Designing a minibinder against a DUF4355 domain-containing protein

The surface we are looking at is mostly helical, with one hydrophobic patch in the latter half of the chain and another near the C-terminus. It belongs to our target, a DUF4355 domain-containing protein from Coriobacteriales, and a minibinder of 91 residues covers it with three helices.

Here is the target sequence: MTEEFKPISTQEELDALIRDRLKRDRAKTAEKYADYEDLKAKAARLDELEEAQKGELERANEKIAKLEKDAADRAAAEKARELKERVAKETGVPVELVQGADEESMRAFAESVAAYAKKPSAARVDGAGEFADTGKAAKSDMAGFVSQLFGE

And here is the starting binder: SSEAETENLTEEERQARIARIVKQFARVMKLLSEYLKEKAKEEGSSRAEPLAALLALGKPNLELIKKENPKDWKELHKKMKKAAKKLFLGQ

Backbone model:
Amino acid sequence: MTEEFKPISTQEELDALIRDRLKRDRAKTAEKYADYEDLKAKAARLDELEEAQKGELERANEKIAKLEKDAADRAAAEKARELKERVAKETGVPVELVQGADEESMRAFAESVAAYAKKPSAARVDGAGEFADTGKAAKSDMAGFVSQLFGE
Amino acid sequence: SSEAETENLTEEERQARIARIVKQFARVMKLLSEYLKEKAKEEGSSRAEPLAALLALGKPNLELIKKENPKDWKELHKKMKKAAKKLFLGQ
Repeated sequence: MTEEFKPISTQEELDALIRDRLKRDRAKTAEKYADYEDLKAKAARLDELEEAQKGELERANEKIAKLEKDAADRAAAEKARELKERVAKETGVPVELVQGADEESMRAFAESVAAYAKKPSAARVDGAGEFADTGKAAKSDMAGFVSQLFGE
Repeated sequence: SSEAETENLTEEERQARIARIVKQFARVMKLLSEYLKEKAKEEGSSRAEPLAALLALGKPNLELIKKENPKDWKELHKKMKKAAKKLFLGQ
């Protein structure tokens, strides 16, 4: 009785081989799943950190933009003040009477104020009917002025 | 963001801005009138009140306000006229 004739447990050997292969395949799959879940958890944690950093960066950028705007506003206000003071000094007009959106407008208005303030009395004789000797005459002239100023 | 959102002012903010402009206009007109009267006295007692000068200087000032505030001009014009009547005519 030699084994060269026929394996005694051929069906049992085949079943065992299949079961062993299935067991090894399940173990490999389980090991791969364990790594996948760990990597997935690490990826999720990284995404959370990135979103937090993005939020912090966004808030920091908003603060920087506000600070830059505030600095620009202060610089513009200082430049405007220096401009008014220079025009007032050069024209001799009180700084409160320097009006305009830019230097050219401020200077033009201030020069007009100065010109009217320095006109000789003889140059104003043509307006003699504008004298306000009584309360009645003064009010009539002022009512005419207000009406004419606002286009009435 | 105030530059882009001036068009989104609340009605309270808009009314406060209008009131500030009207007050500034009235102050400028008062100071201008006083300044011109003071300068006329320095030139001599025979000078008339400089109503023509005040008119000539007031009109460009109104045009500047109009140019800077085109959306609110009608309301500003009405309120500034009322302020001028109060200032120069005693209400």

All structures and outcomes here are computational predictions, and none has been measured experimentally. We compare each mutant with the baseline, meaning the best design so far.

Mutant 1. We begin with L64W and L89Y. The binder's Leu64, in helix 2, rests on target Gly100, and its Leu89, in helix 3, meets target Met142 and Ala143. The pair scores far below the baseline and is dropped. No reliable bound arrangement emerges. An aromatic ring may be too bulky at either site, but we cannot separate the edits.

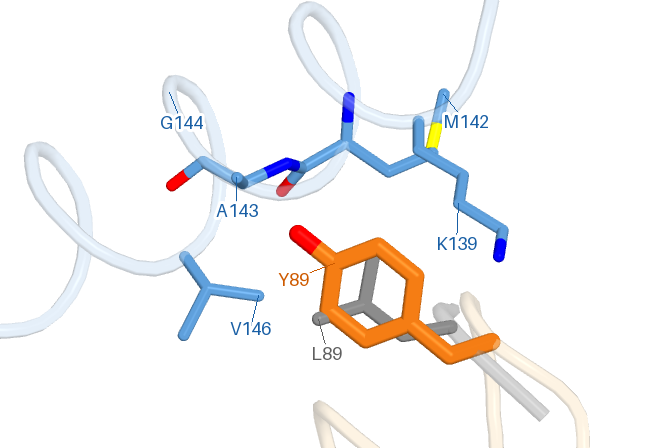
Binder edit L89Y, with the old side chain gray, the new one orange, and target residues including Met142, Ala143 and Val146 blue. In every panel, a dashed line is a polar contact in that particular model; some don't hold up in repeat predictions, and the text doesn't count them.

Mutant 2. L57V shortens a helix 2 leucine that sits among target Phe109, Ser112, Val113 and Tyr116. The edit is predicted to diminish binding greatly, so leucine stays. Valine reaches only Phe109 and Val113, while binder Leu36 loses target Tyr116 and binder Leu64 loses target Gly100. The shorter, beta-branched side chain probably underfills this site.

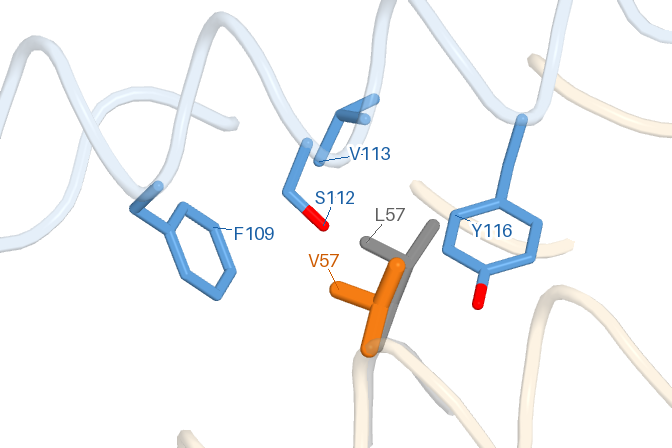
Binder edit L57V among target Phe109, Ser112, Val113 and Tyr116.

Mutant 3. E49D trims a binder loop glutamate that has no consistent partner on the target. It scores about level with the baseline and is not kept. Aspartate merely grazes target Val125, so retaining the charge on a shorter side chain seems to change little.

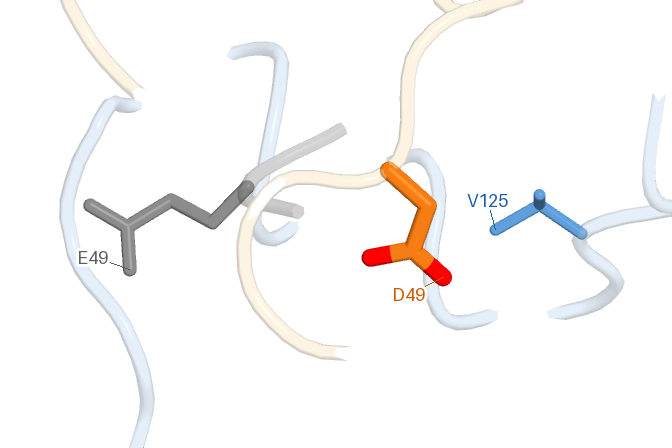
Binder edit E49D near target Val125, with the old binder superimposed on the new pose.

Mutant 4. V28T and L31K alter helix 1, where Val28 touches target Gln99 and Leu31 touches target Glu96. Predicted binding is essentially unchanged, and the baseline stands. Threonine adds a hydrogen bond to Gln99, lysine lies along target Pro94, Glu96 and Leu97, and binder Leu64 leaves target Gly100. This partly polar area appears to tolerate polar side chains.

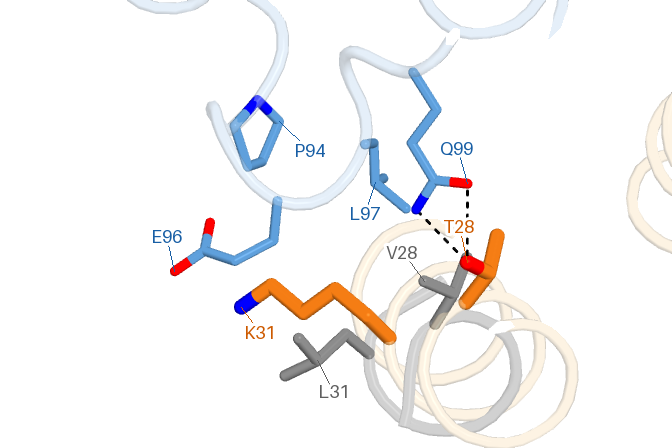
Binder edits V28T and L31K beside target Pro94, Glu96, Leu97 and Gln99.

Mutant 5. L31I changes only that leucine against target Glu96. The mutant scores on a par with the baseline, so we keep leucine. Isoleucine touches target Leu97 as well as Glu96, suggesting that a little extra packing here counts for little.

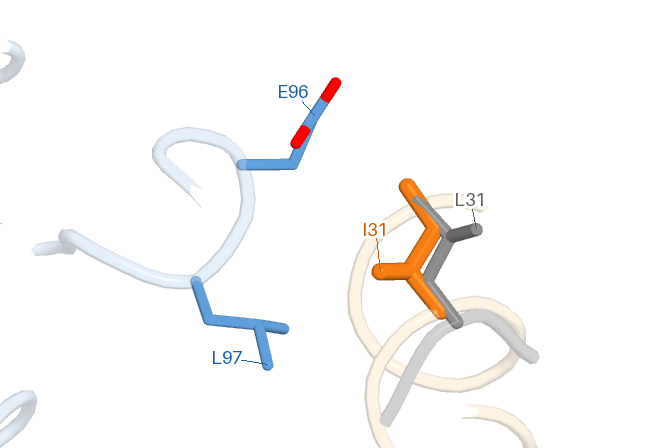
Binder edit L31I beside target Glu96 and Leu97.

Mutant 6. Next come E43L and L55P. Glu43, in binder helix 1, brushes target Lys119, while Leu55, in helix 2, lies against target Phe145, Gln148 and Leu149. Together they score below the baseline and are discarded. Leu43 meets target Lys118, but Pro55 gives up Leu149. Binder Leu54 and Phe88 also lose target Phe145, and binder Leu57 loses target Phe109. Proline, lacking a backbone hydrogen-bond donor, plausibly distorts helix 2, although its effect is not isolated.

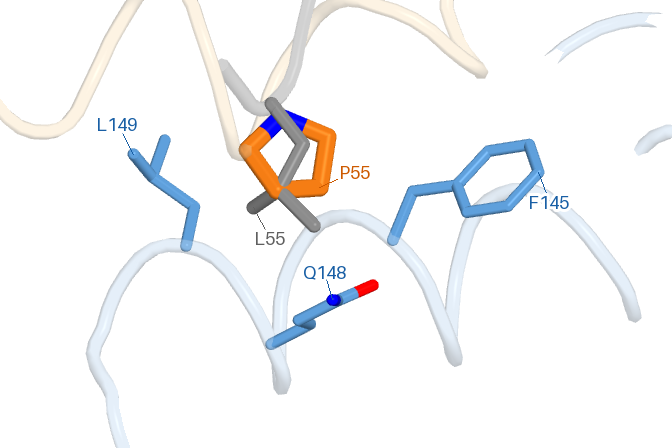
Binder edit L55P with target Phe145, Gln148 and Leu149.

Mutant 7. L57F puts a ring in place of the leucine that contacts target Phe109, Ser112, Val113 and Tyr116. The result falls far below the baseline, and leucine again stays. The binder can no longer be placed with confidence. Since the smaller valine also fares badly, the site probably demands a close match in size and shape.

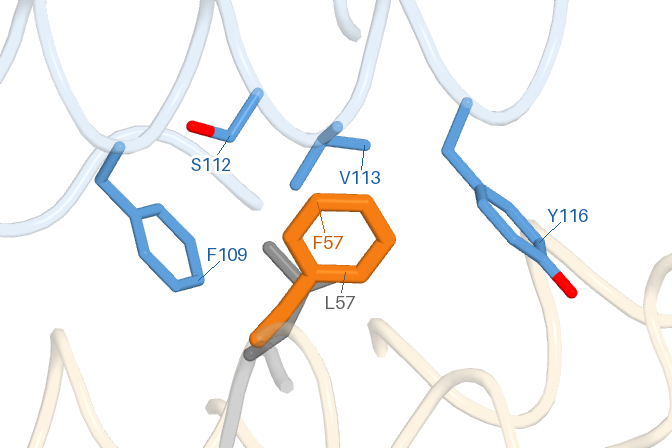
Binder edit L57F among target Phe109, Ser112, Val113 and Tyr116.

Mutant 8. Y35D and F88M replace two binder aromatics. Tyr35, in helix 1, covers target Pro94, Leu97, Val113 and Ala117; Phe88, in helix 3, covers target Met142, Phe145 and Val146. The combination is predicted to diminish binding sharply and is set aside. There is no dependable complex to inspect. Burying aspartate against a hydrophobic patch would be costly, but the methionine may contribute too.

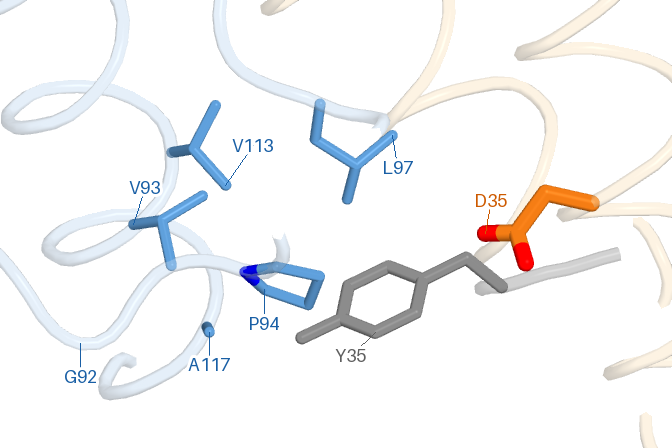
Binder edit Y35D with target residues including Pro94, Leu97, Val113 and Ala117.

Mutant 9. K59L removes the charge from a helix 2 position that leans on target Leu149. It scores much like the baseline, which we retain. Leucine makes the same contact, so the hydrocarbon stretch of lysine probably does this job already.

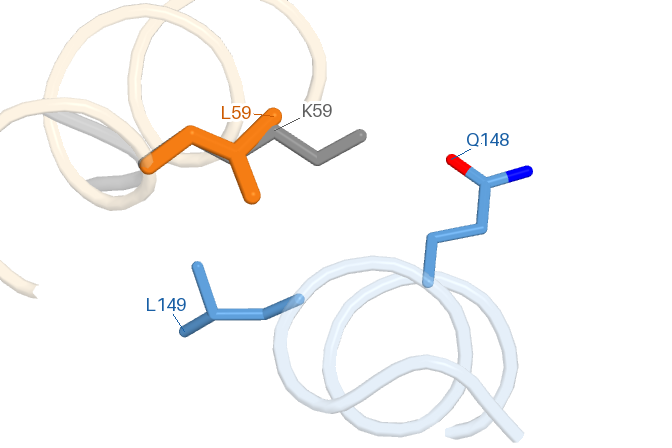
Binder edit K59L next to target Gln148 and Leu149.

Mutant 10. H77I replaces a helix 3 histidine that presses against target Phe150 and hydrogen-bonds to its backbone. Predicted binding hardly moves, and histidine stays. Isoleucine keeps the packing without the hydrogen bond, which suggests that the bond is dispensable.

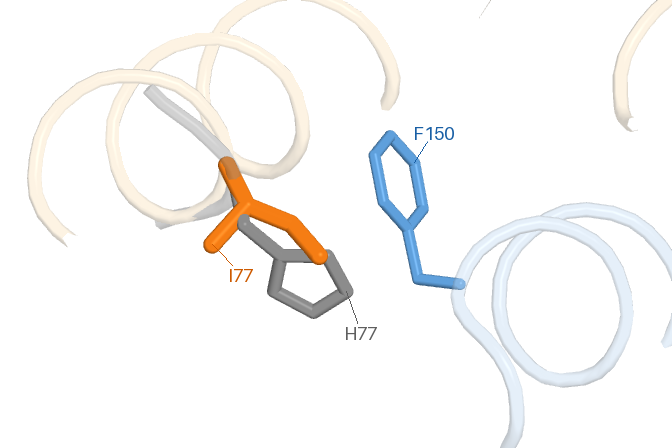
Binder edit H77I next to target Phe150.

Mutant 11. Now consider E43D with A84D. The binder's Glu43 only skims target Lys119, and its Ala84, in helix 3, sits against target Phe150. This mutant scores far below the baseline and goes no further. Its placement on the target is uncertain. A carboxylate pushed against the Phe150 ring is a plausible cause, though neither edit is tested alone.

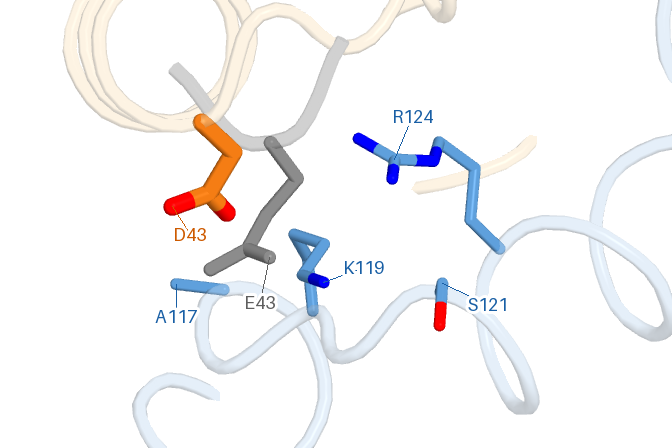
Binder edit E43D near target Ala117, Lys119, Ser121 and Arg124.

Mutant 12. E43N and E49Q turn two binder acids into amides. Glu43 has its light contact with target Lys119, and Glu49 has no steady partner. The pair is predicted to boost binding and becomes the baseline. Asn43 hydrogen-bonds to the backbone of target Ala117 and Lys118, Gln49 settles on target Met142, and binder Lys59 gains a hydrogen bond to the backbone of target Gln148. Amides can donate hydrogen bonds and are easier to bury than acids, which may explain the gain, but the credit belongs to the pair.

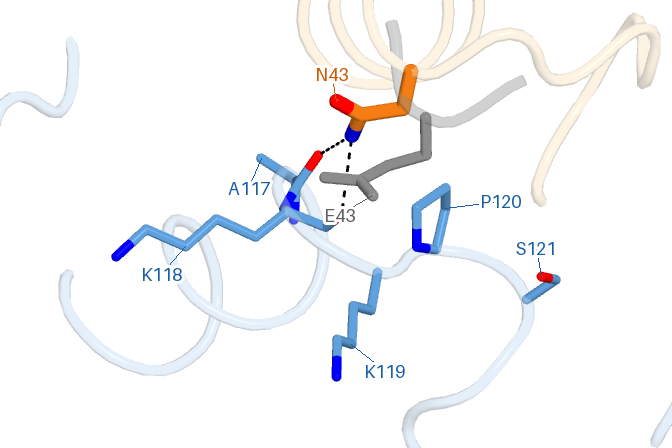
Binder edit E43N alongside the target stretch from Ala117 to Ser121.

Mutant 13. On this new baseline, L55F enlarges the helix 2 leucine touching target Phe145, Gln148 and Leu149. It scores below the baseline, so leucine remains. Phenylalanine keeps the same partners, while binder Lys59 loses its hydrogen bond to Gln148. The ring may crowd the site, though the contacts alone do not settle the matter.

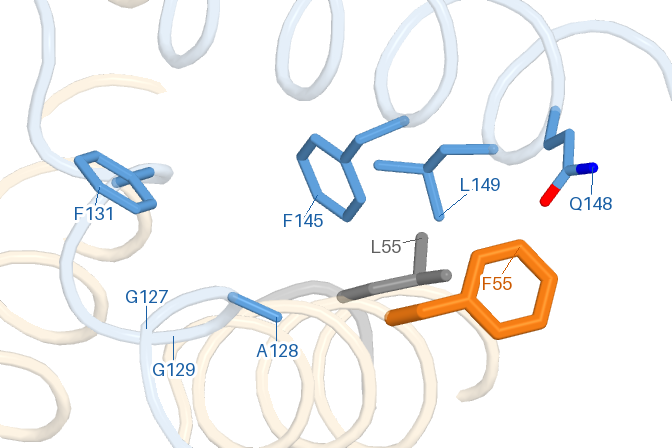
Binder edit L55F with target residues including Phe131, Phe145, Gln148 and Leu149.

Mutant 14. N61Y replaces a helix 2 asparagine that just reaches target Gln99 and Phe109. The mutant scores above the baseline and takes its place. Tyrosine packs against both residues, binder Leu64 now joins it on them, and binder Gln49 picks up target Ala137. The ring probably fills space that asparagine leaves open.

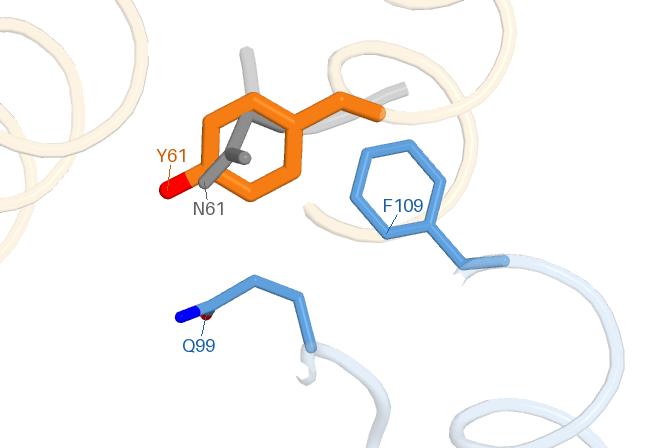
Binder edit N61Y beside target Gln99 and Phe109.

Mutant 15. Y61H and F88I change that tyrosine on target Gln99 and Phe109, along with the phenylalanine on target Met142, Phe145 and Val146. The edits are predicted to diminish binding, and neither is kept. His61 retains its partners, but Ile88 loses Val146, which binder Lys81 and Lys85 now touch. Binder Pro60 gains target Phe109 as binder Leu57 loses it, and binder Gln49 and Leu51 lose target Ala137 and Phe131, respectively. The smaller side chains may let the interface shift, with either edit possibly responsible.

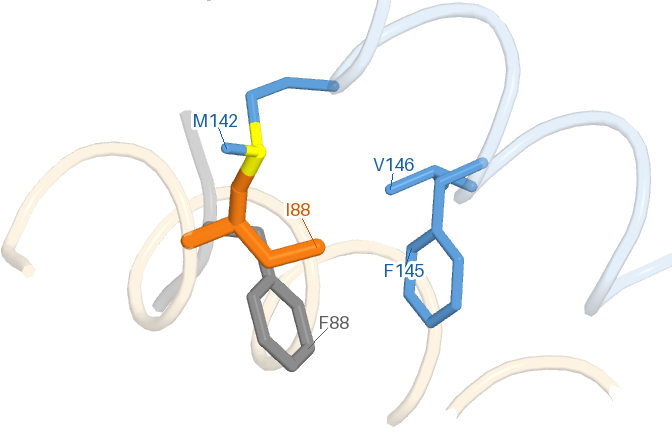
Binder edit F88I against target Met142, Phe145 and Val146.

The best design overall is mutant 14, carrying E43N, E49Q and N61Y. It scores far above the starting binder, and its interface is predicted with confidence.

Here is its sequence: SSEAETENLTEEERQARIARIVKQFARVMKLLSEYLKEKAKENGSSRAQPLAALLALGKPYLELIKKENPKDWKELHKKMKKAAKKLFLGQ

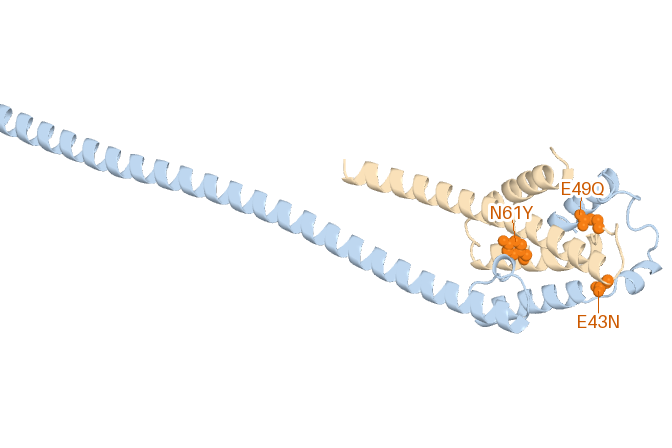
The whole final complex, with the target pale blue, the binder pale orange, and the side chains from E43N, E49Q and N61Y as orange spheres.

So what does this target want? Over its Leu97, Phe109, Val113 and Tyr116 patch, the predictions favor closely fitted hydrophobic side chains: binder Leu32, Tyr35 and Leu36, and especially Leu57, where neither valine nor phenylalanine substitutes. They also favor tyrosine at binder position 61, against target Gln99 and Phe109.

Along the target's C-terminal helix, from Met142 to Phe150, they favor keeping binder Leu55 and probably Phe88 and a small, uncharged Ala84, supported by the surrounding leucines. Neutral amides at binder positions 43 and 49 are preferred as a pair, although the Asn43 hydrogen bonds do not persist in the final model. Binder positions 28, 31, 59 and 77 accept the alternatives tried without benefit.

Finally, the predictions argue against extra bulk at binder position 55. More tentatively, because these edits come in pairs, they discourage proline within helix 2, aspartate facing either hydrophobic patch, and large rings at binder positions 64 and 89 together.